Designing a minibinder for ribosomal protein uS7

The target is uS7 from Phytoplasma, a protein of the small ribosomal subunit.

Target sequence: MSRKKSFKKRTLLLDPIYNSVLVTRVINKLMKDGKKDIACSIVYNCLSQVKMLTKKEPIEVLNEAFNHIMPLVELRTRTIGSQKYQVPLEVSVERRYSLGLKWLIMGARKRNEKSMQEKLAQEIISAASGTGLAVKKREEIHRMSEANRSFAHYRW

The site considered here combines helical surface, mostly near the target's C-terminus, with neighbouring strands and the tail of the chain. The binder has 84 residues.

Starting binder: GMSDAELDKLADKIEALYKKAKAKGDKLTPAVIKMMIYNVIPNIGASQADRLISRLKEVLGGIMSPEDLAELAESIQLFAEDDD

This is the structural model for those sequences.
């Protein structure tokens, strides 16, 4: 009945307006309950707003935002004997994009602007400047990774 | 997920560790405490986060600086996911 692989290839295609895999990935990550038309409308309106507000090409701003959001390390749980530890590990390029997408959308949703397109536009613009909630999440993961050494003396 | 009672017990354990570290002159920074929480609840939900933050403010409010406690609360909220 179901085929586990067939739909994944089609969701990684270029978007029709900007010819960008990254835009397609933002649309797919924003989408709820299969409502692709709503997600497309939000993302394309968002990118138009980014162009209007910054006077730069939206794809340039989006790429710069991801450069600030994508983490270099992440924490993974390891079990050694009966103890669980968080270990910092380098993040692969593909997973950096996956985490960056997740944090961008979560950061946008937590903003106070009037519409989702406005929230997403402001989060992208802020991240491109090195600020915003998504960037704060990256910085917190890196800070926790630095703190990992001082944790070693406490039993958990 | 983790029950309210288990969240309260986690906050009590963090309080005990914070007092023990402070007595030894060690610094349990908000980042280290967040690490401890992440180790137990890597995917904390929004309602769980709210309860844990409220409990941590209650048990740490007299022994952790207001600035550090605010930083810890903000950090926990950054990782909180919507309840579905």
């Amino acid at each position: 009945m179901s085929r586990k692989k067939s739909f994944k290839k089609r969701t990684l295609l270029l978007d029709p307006i900007y010819n960008s895999v990254l835009v397609t990935r933002v649309i797919n990550k924003l989408m709820k309950d299969g409502k692709k038309d709503i997600a497309c409308s939000i993302v394309y309106n968002c990118l138009s707003q980014v162009k209007m507000l910054t006077k730069k090409e939206p794809i340039e701003v989006l790429n710069e935002a991801f450069n600030h959001i994508m983490p270099l390390v992440e924490l993974r749980t390891r079990t050694i004997g009966s103890q669980k530890y968080q270990v910092p590990l380098e993040v692969s390029v593909e997973r950096r994009y996956s985490l960056g997408l997740k944090w961008l959308i979560m950061g946008a949703r937590k903003r106070n602007e009037k519409s989702m397109q406005e929230k997403l536009a402001q989060e992208i613009i802020s991240a491109a400047s090195g600020t915003g909630l998504a960037v704060k999440k990256r910085e917190e993961i890196h800070r926790m990774s630095e703190a990992n050494r001082s944790f070693a003396h406490y039993r958990w | 997920g983790m029950s309210d009672a288990e969240l309260d017990k986690l906050a009590d354990k963090i309080e005990a560790l914070y007092k023990k570290a402070k007595a030894k002159g060690d610094k349990l920074t908000p980042a280290v405490i967040k690490m401890m929480i992440y180790n137990v609840i890597p995917n904390i939900g929004a309602s769980q986060a709210d309860r844990l933050i409220s409990r941590l403010k209650e048990v740490l409010g007299g022994i952790m600086s207001p600035e550090d406690l605010a930083e810890l609360a903000e950090s926990i909220q950054l990782f909180a996911e919507d309840d579905d």

All structures and binding effects here are model predictions, and experiments might show otherwise. Each trial makes substitutions in the baseline, the best binder so far, and is compared with it. The first baseline is the starting binder, which the model cannot place reliably on the target.

What happens with Y38L in the binder's helix 2 and E74D in helix 4?

Result: The variant is a poorer predicted binder. Both side chains shrink, but neither design docks convincingly, so contacts cannot explain the decline.

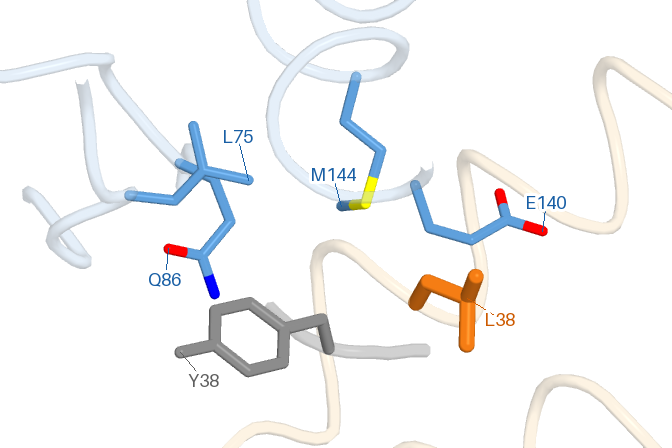
Y38L near target L75, Q86, E140 and M144, with the old side chain gray, the new one orange and target residues blue. Dashes in these pictures mark polar contacts in a single prediction; the discussion ignores those that don't recur across predictions.

What does L28R do in the loop before helix 2?

Result: By the model, binding is less likely. A hydrophobic side chain becomes positively charged, and the binder's placement stays uncertain.

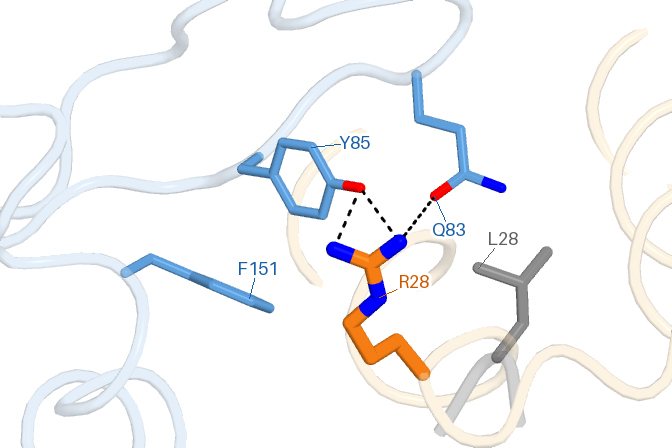
L28R near target Q83, Y85 and F151, with the old binder laid onto the new pose.

How about K13F in helix 1, with L28M and E81F in loops?

Result: This makes a poorer predicted binder. Two charges give way to aromatic rings, yet the added hydrophobic surface yields no dependable interface.

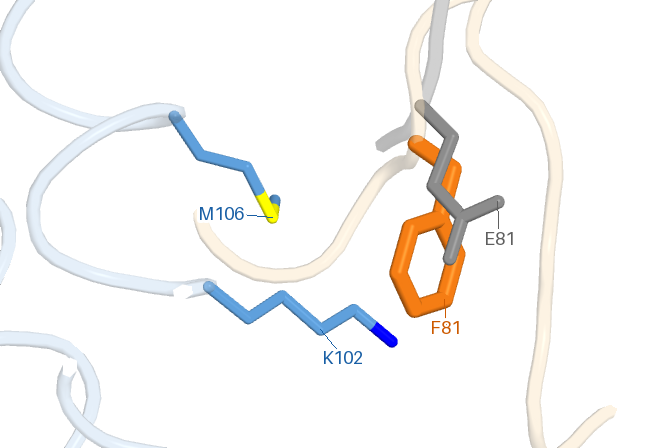
E81F near target K102 and M106.

What if Y38L is paired with Q77A in helix 4?

Result: The pair is less likely to bind, by the model. Trimming the tyrosine and glutamine leaves the docking unresolved, with no trustworthy contacts to interpret.

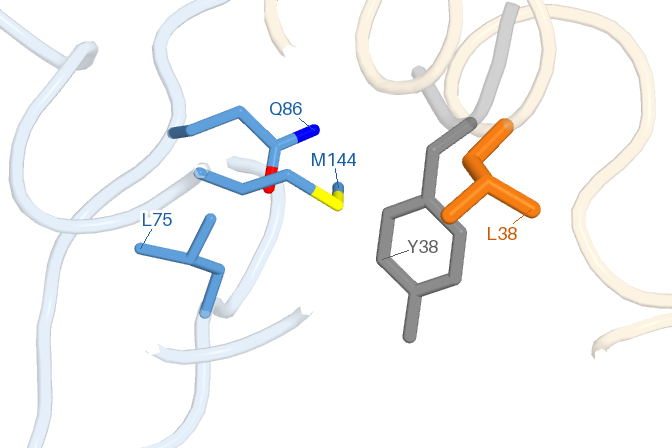
Y38L near target L75, Q86 and M144.

What comes of L10Y, M36G and F79Y, in helices 1, 2 and 4?

Result: The outcome is a poorer predicted binder, still without a reliable placement. Glycine tends to destabilize helices, but its effect cannot be separated from that of the two tyrosines.

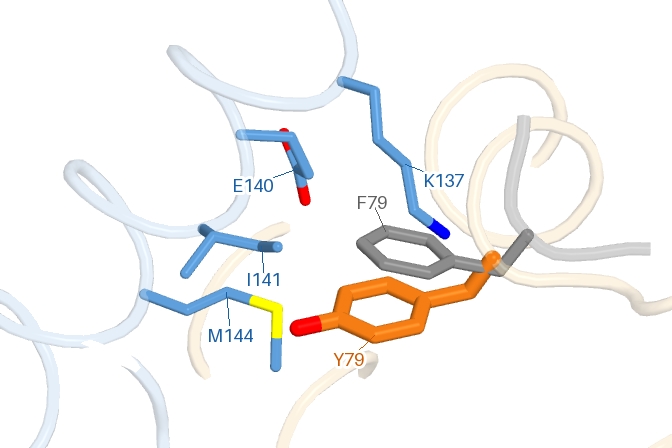
F79Y near target K137, E140, I141 and M144.

What does M35L do in helix 2?

Result: It gives a better predicted binder. The binder now takes a definite position, with L35 against target Q86, M144, N148 and F151. Leucine is branched and less flexible than methionine, and plausibly fits this partly hydrophobic patch more snugly. M35L enters the baseline.

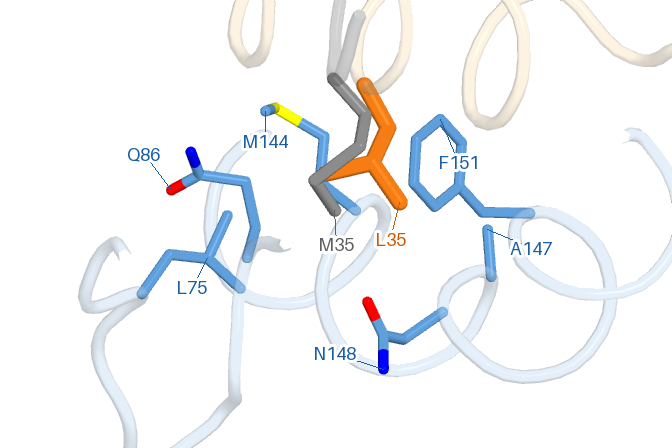
M35L near target L75, Q86, M144, A147, N148 and F151.

How does Y38L fare alone on this baseline?

Result: The model finds binding far less likely. Binder Y38 lies against target L75, Q86 and M144, whereas the leucine variant has no dependable placement. This particular baseline appears to rely on the ring's broad contact.

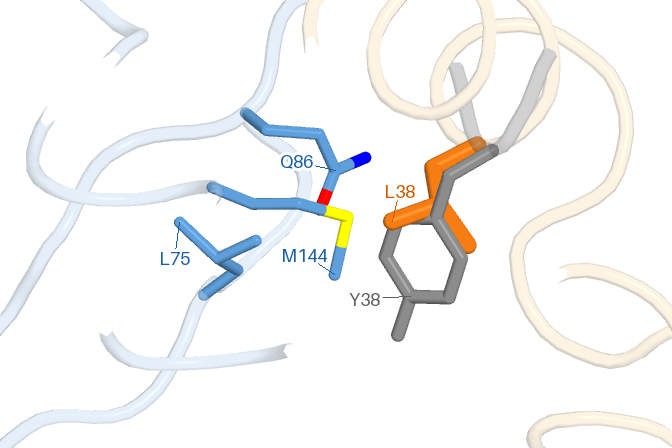
Y38L near target L75, Q86 and M144.

What about L28F together with L35V?

Result: The variant is a poorer predicted binder. Binder F28 touches target Y154, as leucine does. V35 keeps target M144 and F151 but loses Q86 and N148, while binder M36, N39 and V40 lose contact with target Y154, F151 and W156, respectively. Valine may be too short, although L28F could share responsibility.

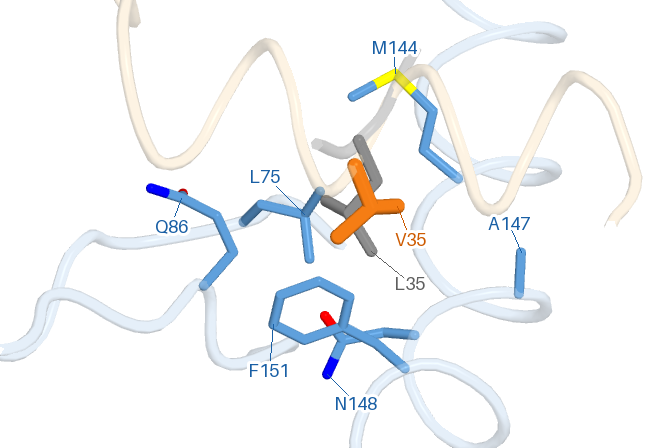
L35V near target L75, Q86, M144, A147, N148 and F151.

What is the effect of K13R in helix 1?

Result: Predicted binding is about the same. Both long, positive side chains rest against target W156, and binder N39 loses its contact with target K84. The baseline keeps lysine.

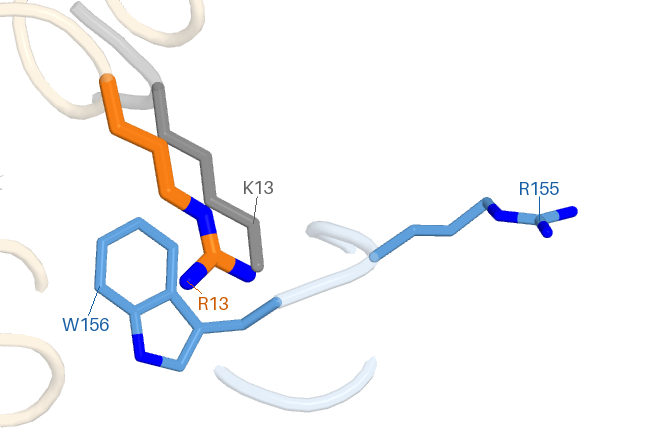
K13R near target R155 and W156.

And K13R combined with K34M in helix 2?

Result: This combination is more likely to bind, by the model. Binder R13 retains target W156, M34 takes over lysine's contact with target M144, and binder L78 gains a backbone hydrogen bond with target K137. Since K13R alone changes little, K34M probably supplies the gain, perhaps with arginine's help. An uncharged methionine should suit a hydrophobic neighbour better than lysine does. Both substitutions are carried forward.

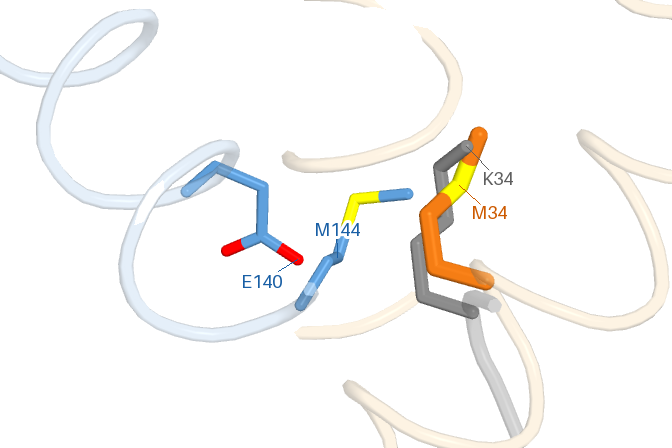
K34M near target E140 and M144.

What does Q77A do on its own?

Result: The model sees essentially no change in binding. Binder position 77 hydrogen-bonds to target K110 through its backbone, which alanine does equally well. The baseline retains glutamine.

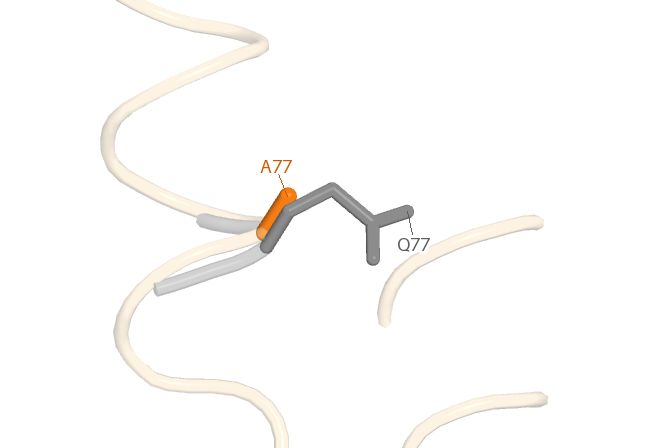
Q77A, with no target residue close enough to draw.

What follows from R13K, with S75D and F79L in helix 4?

Result: The design is a far poorer predicted binder, and its placement becomes unreliable. In the baseline, R13 touches target W156, S75 hydrogen-bonds to target E140, and F79 covers target K137, E140, I141 and M144. Aspartate could repel E140 and leucine offers less surface than phenylalanine, but no single cause is isolated.

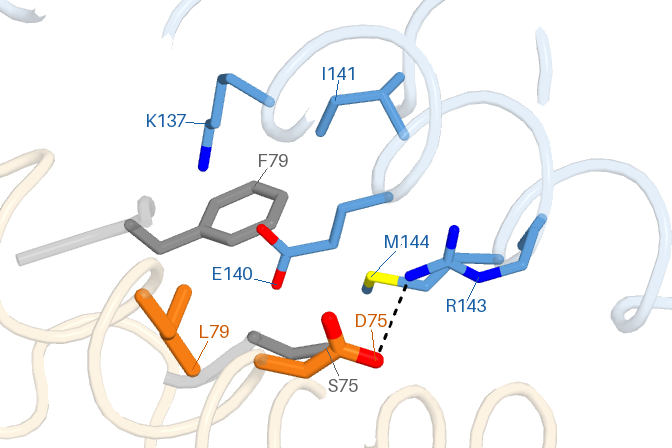
F79L and S75D near target K137, E140, I141, R143 and M144.

How do R13M, E74D and L78D act together?

Result: Binding becomes much less likely, by the model, with no credible docking left. In the baseline, R13 meets target W156, E74 forms a salt bridge with target K136, and L78 lies along K136 while its backbone bonds to target K137. Short, charged aspartate may be a poor replacement for leucine against the hydrocarbon stem of a lysine, though the other substitutions may contribute.

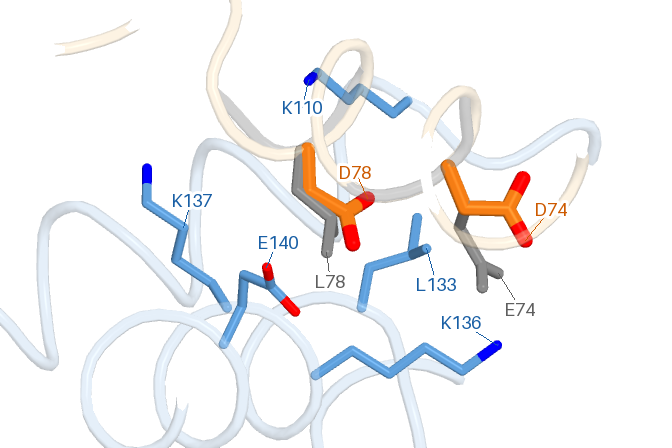
L78D and E74D near target K110, L133, K136, K137 and E140, with the variant laid onto the earlier design's pose.

What about L10D in helix 1 with L78F in helix 4?

Result: This is a much poorer predicted binder, which the model cannot place with confidence. Aspartate puts a charge where binder L10 meets the ring of target W156, and phenylalanine may fit badly where L78 meets target K136 and K137. Either could be responsible.

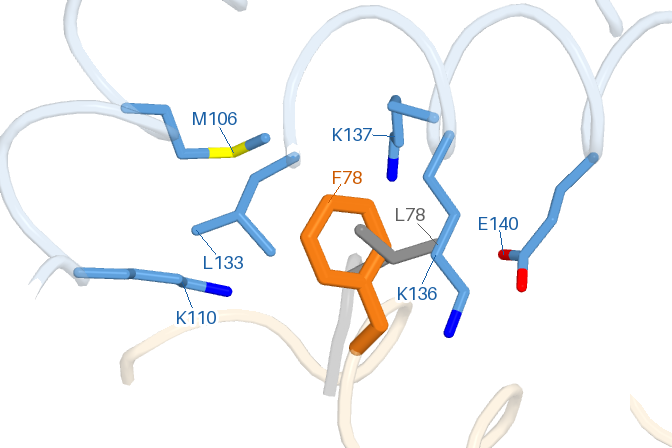
L78F near target M106, K110, L133, K136, K137 and E140.

What happens when L28M and Y38L are joined by E71R in helix 4?

Result: Together they make a better predicted binder. Binder M28 keeps the contact with target Y154. L38 gives up target L75, retains Q86 and M144, and gains a backbone hydrogen bond with Q86. Binder E71 only grazes target R143, and R71 has no lasting target contact. Elsewhere, binder A31 now reaches target M144, while N39 touches target Y85 and hydrogen-bonds to the backbone of Q86.

The smaller residue at 38 may let helix 2 settle against the target strand. Yet Y38L alone sharply lowers predicted binding on an earlier baseline, so its value seems to depend on the surrounding sequence. No substitution earns separate credit, and all three join the baseline.

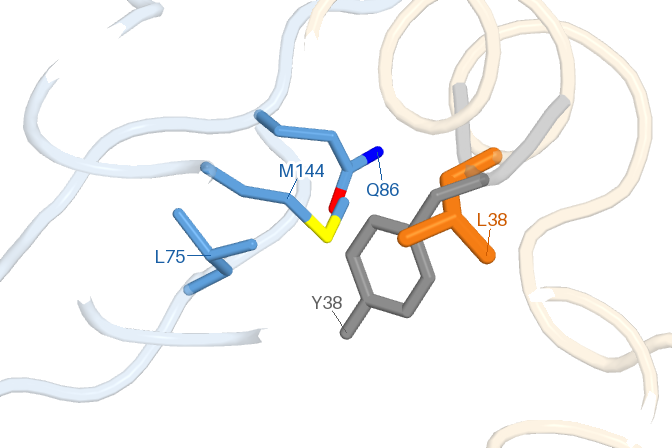
Y38L near target L75, Q86 and M144.

What do A70E and S75T do in helix 4?

Result: The variant is about as likely to bind as the baseline, by the model. Binder position 70 stays clear of steady target contact. T75 still touches target E140 but lacks serine's hydrogen bond, suggesting that bond is dispensable. Neither substitution is kept.

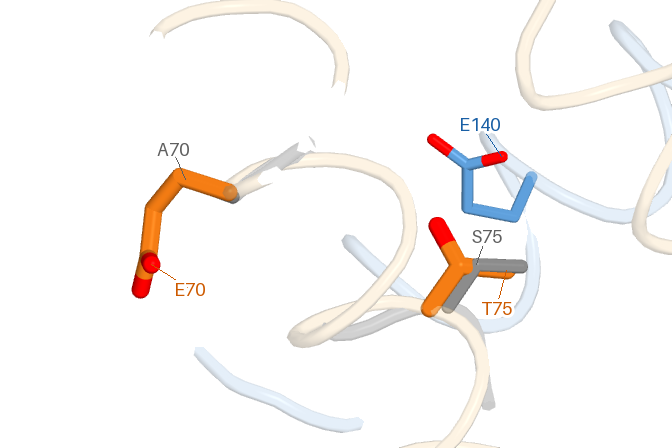
S75T and A70E near target E140.

What is the effect of E74F?

Result: Predicted binding holds roughly level. The salt bridge with target K136 gives way to ring contacts with target L133 and K136, which apparently compensate. The baseline keeps glutamate.

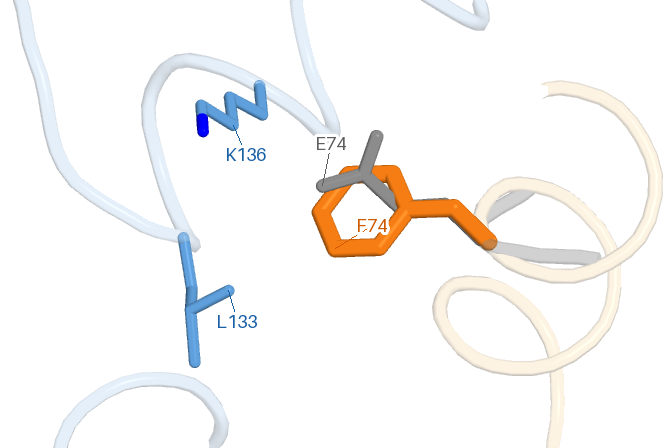
E74F near target L133 and K136.

The best design overall carries K13R, L28M, K34M, M35L, Y38L and E71R. It is a far better predicted binder than the start, with a confidently modelled interface.

Final binder: GMSDAELDKLADRIEALYKKAKAKGDKMTPAVIMLMILNVIPNIGASQADRLISRLKEVLGGIMSPEDLARLAESIQLFAEDDD

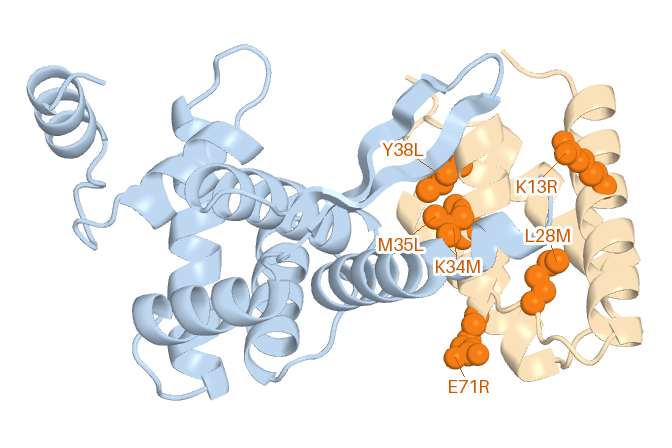
The whole final complex, with the target pale blue, the binder pale orange and side chains that differ from the start as orange spheres.

What does this target want from a binder?

The predictions favor a hydrophobic face on helix 2 around target M144 and F151. Leucine at binder position 35 has the clearest support, with methionine at 34 and A31 nearby. Beside them, L38 and the polar N39 hydrogen-bond to the target strand at Q86, with N39 also reaching K84. Leucine at 38 is favored only in the company of the other substitutions.

Toward the target's tail, the model places mostly nonpolar side chains on the aromatic rings. Binder L10, I14, L17, M36, V40 and the long R13 surround target W156, while A21, M28, V32 and M36 meet target Y154. Binder D26 adds a hydrogen bond to target H153. On helix 4, the predictions favor keeping L78 and F79 against target K136, K137, I141 and M144, with small serine or threonine at 75. Positions 70, 74 and 77 tolerate some variation.

The predictions argue against shortening 38 in isolation. They also suggest avoiding aspartate at 10, 75 or 78, phenylalanine at 78, and smaller side chains at 35 or 79, although these warnings all come from combined substitutions.